Side chain choices in a minibinder against a Pseudomonas AlpA family protein

The surface this binder covered on the AlpA family phage regulatory protein from Pseudomonas ran across helices, strands and adjoining loops. It mixed lysines and arginines with neighbouring threonines, a tyrosine and some aliphatic side chains. The binder was a helical miniprotein of 80 residues.

Target sequence: MPANSLNEPVEFLRLPAVKLITGLGTTKIYQMAKDGSFPHQVKLGGRSVAWVKSEVLEWNRKQVNRSRGHGLPPPNDQQPMSNQG

Starting binder sequence: SLVGALSPETLELLIEFMAMSLGYSKEEVRAELAKMSDEELMKAVRTLLADLADDLGDPKMRKIYNALKEIEAIYLRMVQ

Structure prediction before any mutation:
Amino acid sequence: MPANSLNEPVEFLRLPAVKLITGLGTTKIYQMAKDGSFPHQVKLGGRSVAWVKSEVLEWNRKQVNRSRGHGLPPPNDQQPMSNQG
Amino acid sequence: SLVGALSPETLELLIEFMAMSLGYSKEEVRAELAKMSDEELMKAVRTLLADLADDLGDPKMRKIYNALKEIEAIYLRMVQ
Repeated sequence: MPANSLNEPVEFLRLPAVKLITGLGTTKIYQMAKDGSFPHQVKLGGRSVAWVKSEVLEWNRKQVNRSRGHGLPPPNDQQPMSNQG
Repeated sequence: SLVGALSPETLELLIEFMAMSLGYSKEEVRAELAKMSDEELMKAVRTLLADLADDLGDPKMRKIYNALKEIEAIYLRMVQ
């Protein structure tokens, strides 16, 4: 019943997987992690870092809620019908 | 040393990118670089190159990637 279980394993993602899951580019991920608007890296030792998968997915969920909870026009509503010509 | 052989521009790009990727301040990165052997630095550079391999469409990432490749080239000349 609860979404958070005791002793749930923590899963780590490296940068390529974070980019795939979020649709963000490298510069954006690093900039937002630094300013606190995206999950911060976890140090794995030996100067390796990764992101916690559950935190990245929660960030995704928050973005969906913000986009749909604001009542703003869809970002692509004014885009051309097709780029094929 | 490898760090000592880098141009100021290349060193600043390395520091800036290591700070971003590790989540460190630039001062923390400078402290880490001062402790690293050339071999440790080259290992770190190769990891960073692998992380950036699919980002070369972004001009900022391409500039960083090129700086990291330059560091690798300098290292290889130093160890031959």

All structures and binding outcomes here were computed, and none came from an experiment. Each mutant was made from the best binder so far, which I call the baseline, and compared with it.

The first mutant was Glu32Leu, in the binder's second helix, where the glutamate formed a salt bridge with target Arg47. Carrying it, the binder was about unchanged in predicted binding, so the baseline stayed. The leucine found no lasting partner, and binder Met61 lost contact with target Thr27. The salt bridge seemed dispensable in this background.

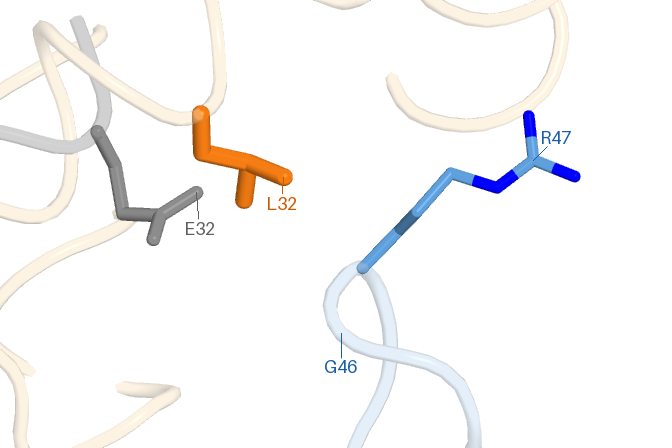
Glu32Leu near target Gly46 and Arg47, with the old side chain gray, the new one orange and target residues blue. Only one of the repeated predictions is pictured each time, with dashes for its possible hydrogen bonds; the discussion ignores those that don't recur across predictions.

Phe17Lys replaced a first-helix ring that rested against target Tyr30. In the predictions it underperformed the baseline. No reliable bound arrangement emerged, but a flexible, charged chain was plausibly a poor substitute for an aromatic face.

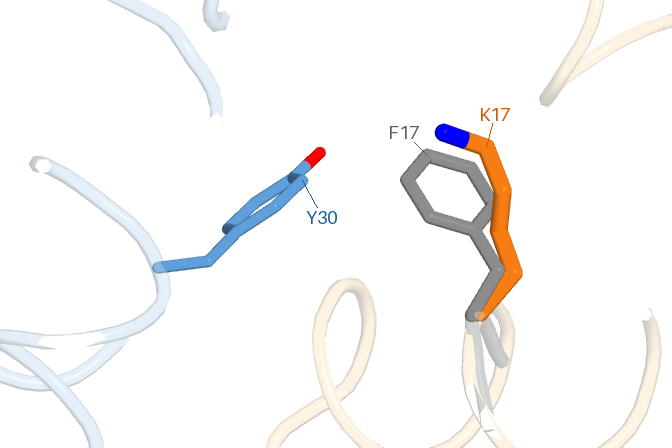
Phe17Lys laid onto the baseline pose, beside target Tyr30.

Asp58Gln changed a binder loop residue that only grazed target Thr27. This mutant was predicted to bind more loosely. It could not be placed with confidence, and so faint an original contact did little to explain the loss.

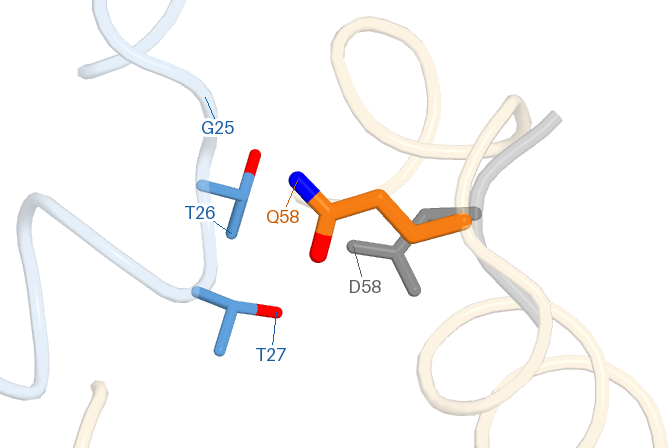
Asp58Gln laid onto the baseline pose, with target Gly25, Thr26 and Thr27.

Phe17Glu put an acid in place of the ring touching target Tyr30. Here was the deal with this one: modelled binding got worse. Its placement was uncertain too. With both charges faring badly, loss of aromatic packing was the likely common cause.

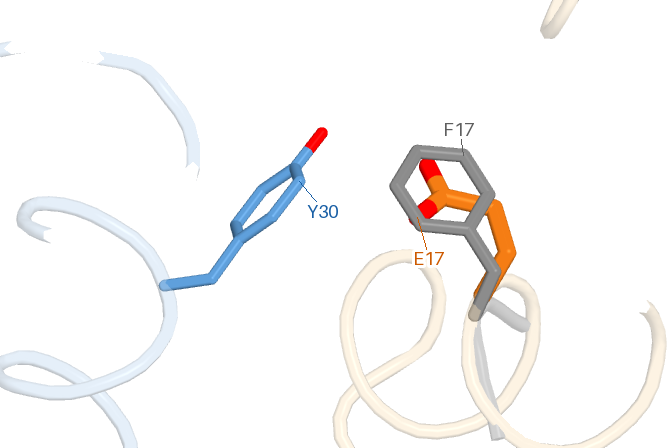
Phe17Glu laid onto the baseline pose, beside target Tyr30.

Glu32Pro returned to the binder glutamate that paired with target Arg47. Relative to the baseline, it was expected to bind about the same, and it was not kept. The proline made no persistent target contact and the binder adopted a different pose, so the tie did not show that the original interface tolerated proline.

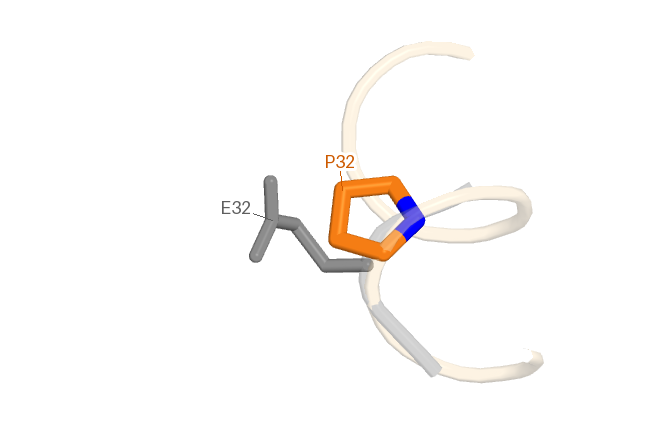
Glu32Pro with the old binder laid onto the new pose, and no target residue close enough to draw.

Asp55Leu replaced a binder loop aspartate that lay against target Thr26 and hydrogen bonded to it. With this substitution, predicted binding was impaired. There was no trustworthy pose to inspect, although the inability of a leucine side chain to accept a hydrogen bond offered a reasonable explanation.

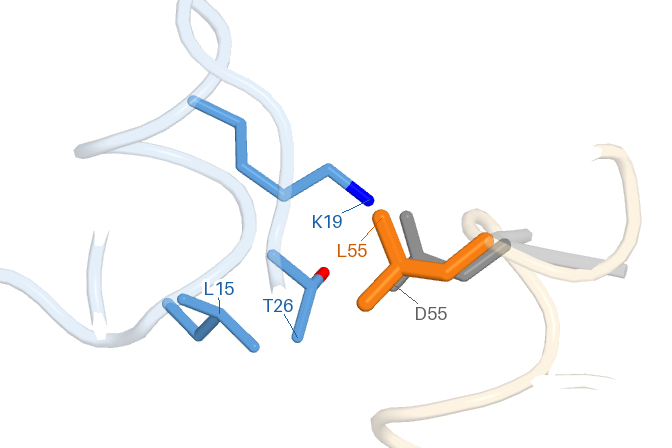
Asp55Leu laid onto the baseline pose, with target Leu15, Lys19 and Thr26.

Leu22Val shortened a first-helix side chain that leaned on target Arg47. Its computed standing was below the baseline. The complex was left ill defined. Valine has less reach than leucine and favors helices less, and either could have mattered.

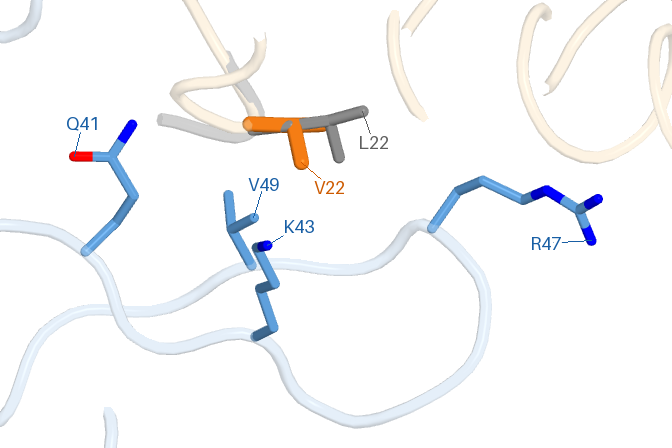
Leu22Val with target Gln41, Lys43, Arg47 and Val49.

Leu52Ile moved the branch point of a third-helix side chain touching target Thr26. This binder was predicted to hold the target far more tightly, and it became the baseline. The isoleucine still touched Thr26, while binder Ser21 gained a hydrogen bond to target Tyr30 and binder Met61 left target Thr27. Since the two side chains are isomers, a change of shape probably let the binder seat better.

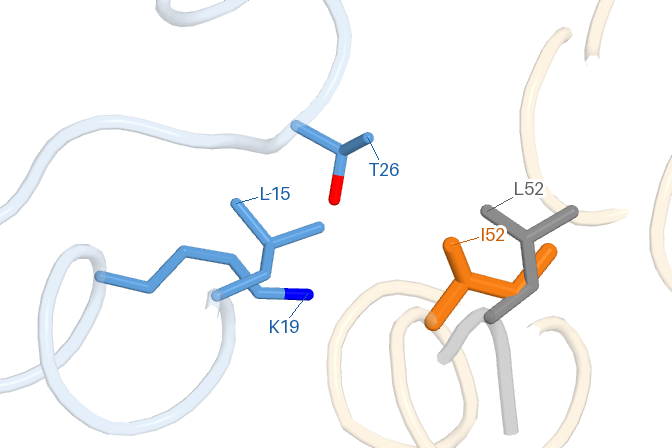
Leu52Ile with target Leu15, Lys19 and Thr26.

Tyr24Glu altered a binder loop residue lying against target Lys43. The verdict here was about the same predicted binding, and the tyrosine stayed. The glutamate kept the contact and added a salt bridge to that lysine. The pairing may only have repaid the cost of pulling the charges away from water and giving up the ring.

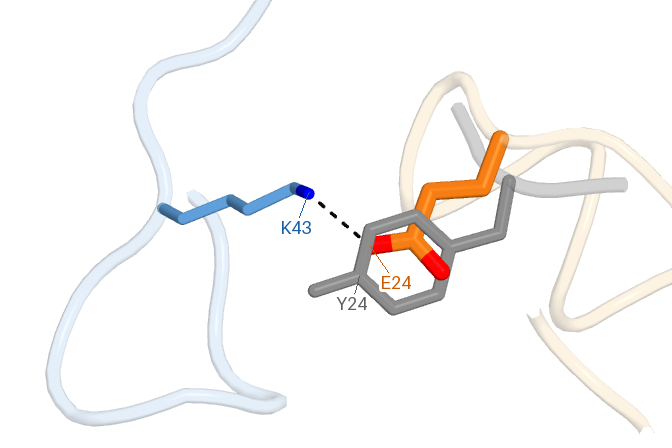
Tyr24Glu beside target Lys43.

Leu48Trp enlarged a third-helix residue that had no consistent contact with the target. Relative to the baseline, it was expected to bind better, and it was carried forward alongside Leu52Ile. The tryptophan hydrogen bonded to the backbone of target Arg47. Binder Phe17 lost a contact with target Thr26, and binder Met20 lost its backbone hydrogen bond to target Gln41. The indole's longer reach and NH donor apparently outweighed those losses.

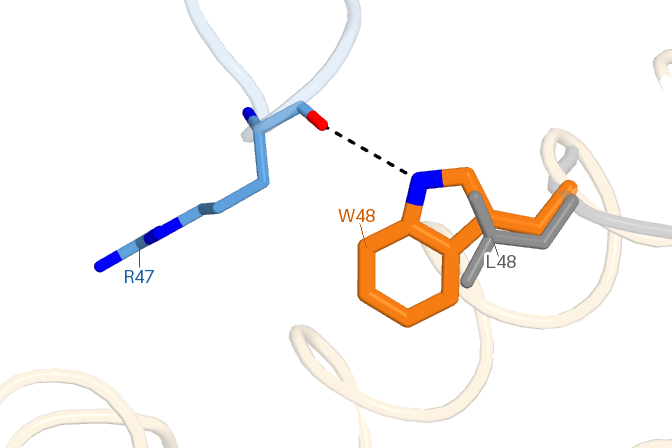
Leu48Trp beside target Arg47.

Asp58Tyr replaced the binder loop aspartate that by now hydrogen bonded to target Thr27. Carrying it, the binder was severely impaired in predicted binding. No dependable pose was found. Taken with the glutamine mutant, this suggested a need for a short side chain, a negative charge, or both.

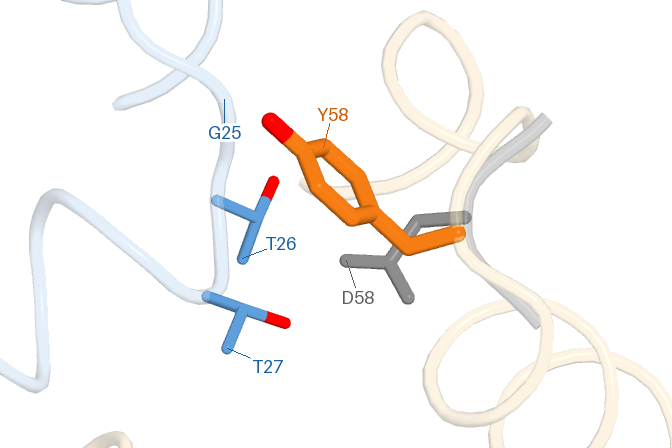
Asp58Tyr laid onto the baseline pose, with target Gly25, Thr26 and Thr27.

Asp54Gln neutralized a binder loop residue that formed a salt bridge with target Lys19. In computed binding it fell far short of the baseline. The glutamine merely brushed the lysine. Binder Asp51 also lost its backbone hydrogen bond to target Lys19, and binder Asp55 its bond to the backbone of target Thr26, so the charge pair may have held this whole stretch in register.

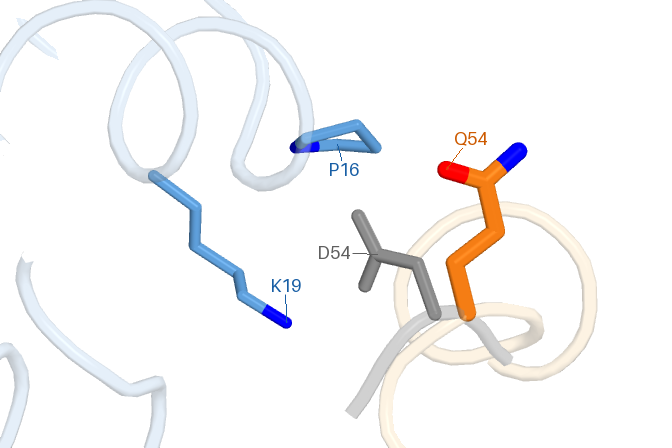
Asp54Gln with target Pro16 and Lys19.

Glu32Trp replaced a binder glutamate that now lay along target Arg47 as well as pairing with its charge. This mutant was predicted to bind much more loosely. The tryptophan still touched the arginine, but the salt bridge went, as did the hydrogen bonds from binder Ser21 to target Tyr30 and from binder Trp48 to the arginine's backbone. Leucine and proline had given up the salt bridge without penalty, so either the added bulk was disruptive or the charge may have mattered more in this later baseline.

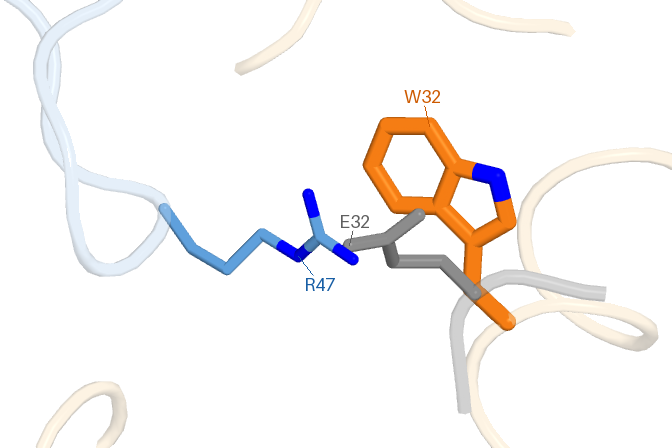
Glu32Trp beside target Arg47.

Asp54Trp put a large aromatic in place of the aspartate paired with target Lys19. The upshot was far worse modelled binding. The tryptophan made no stable target contact, and binder Asp51 again lost its backbone hydrogen bond to that lysine. Similar losses from very different neutral residues pointed to the missing carboxylate.

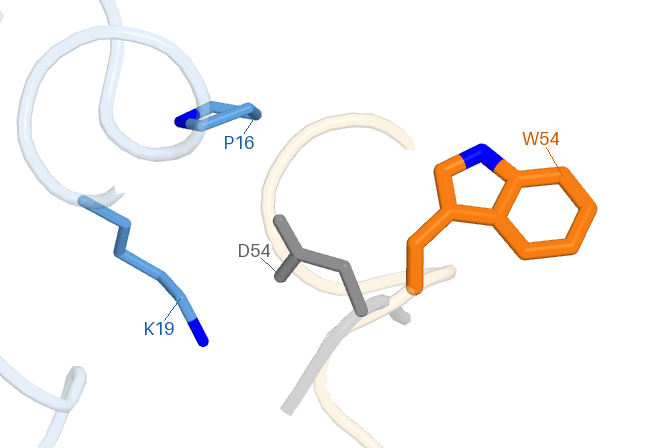
Asp54Trp with target Pro16 and Lys19.

Met61Asn changed a fourth-helix residue that in this baseline rested on target Thr26. Relative to the baseline, it was expected to bind far worse. The asparagine hydrogen bonded to target Thr27, and binder Met20 regained its backbone bond to target Gln41. However, binder Ser21 and Trp48 lost their hydrogen bonds to target Tyr30 and Arg47, respectively, and binder Asp51 lost a salt bridge with target Arg14. Trading nonpolar packing for a short polar contact probably shifted the binder at the expense of the wider interface.

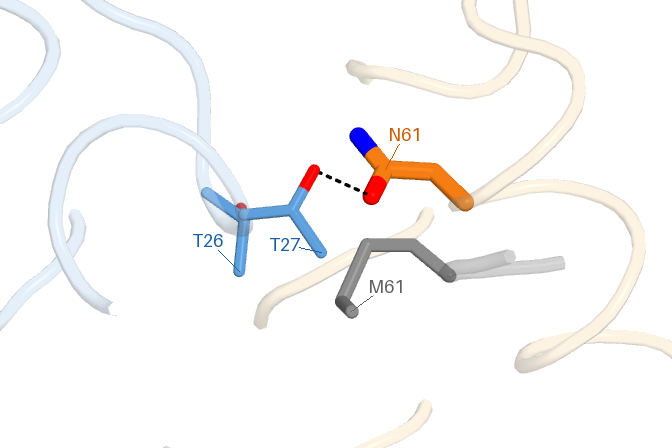
Met61Asn with target Thr26 and Thr27.

Phe17Tyr added a hydroxyl to the first-helix ring, which by this stage only skimmed target Tyr30. Carrying it, the binder improved in predicted binding and became the baseline. The new ring settled against Tyr30, although binder Ser21 lost its hydrogen bond to that residue. Renewed aromatic packing was the likely benefit, consistent with the lysine and glutamate results, but the contacts did not reveal a role for the hydroxyl itself.

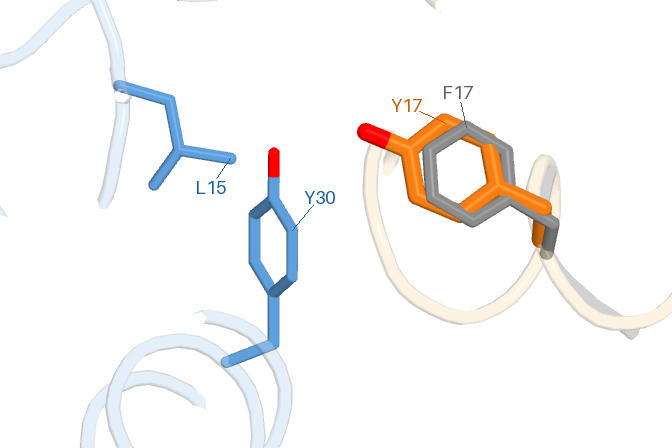
Phe17Tyr with target Leu15 and Tyr30.

The best design overall was Phe17Tyr+Leu48Trp+Leu52Ile. It was predicted to bind far better than the starting binder, and its interface was modelled with confidence.

Final binder sequence: SLVGALSPETLELLIEYMAMSLGYSKEEVRAELAKMSDEELMKAVRTWLADIADDLGDPKMRKIYNALKEIEAIYLRMVQ

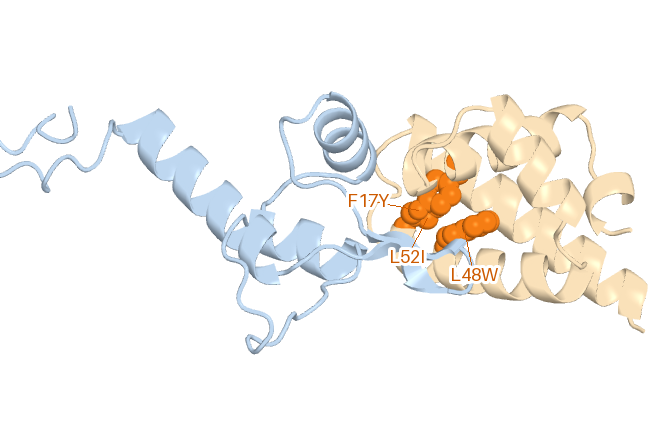
The whole final complex, with the target pale blue, the binder pale orange and side chains that differ from the start as orange spheres.

For this target, the predictions favored an aromatic ring at binder position 17, preferably tyrosine, joining binder Met20 and Ser21 against target Tyr30. Around target Arg47 they favored leucine at binder position 22 for packing and tryptophan at 48 to reach the backbone, with binder Glu32 and Glu40 supplying salt bridges in the final model. Isoleucine was preferred to leucine at binder position 52, although it was not among the final design's direct contacts.

The predictions also favored aspartates at binder positions 54, 55 and 58, facing target Lys19, Thr26 and Thr27, with a nonpolar methionine at binder position 61. Binder position 24 was more forgiving, accepting tyrosine or glutamate. The binder changes to avoid, going by predicted binding, were a charge at 17, valine at 22, tryptophan at 32, asparagine at 61 and neutral replacements for the loop aspartates. A new hydrogen bond or salt bridge did not guarantee a predicted gain, and had to be weighed against what the rest of the interface gave up.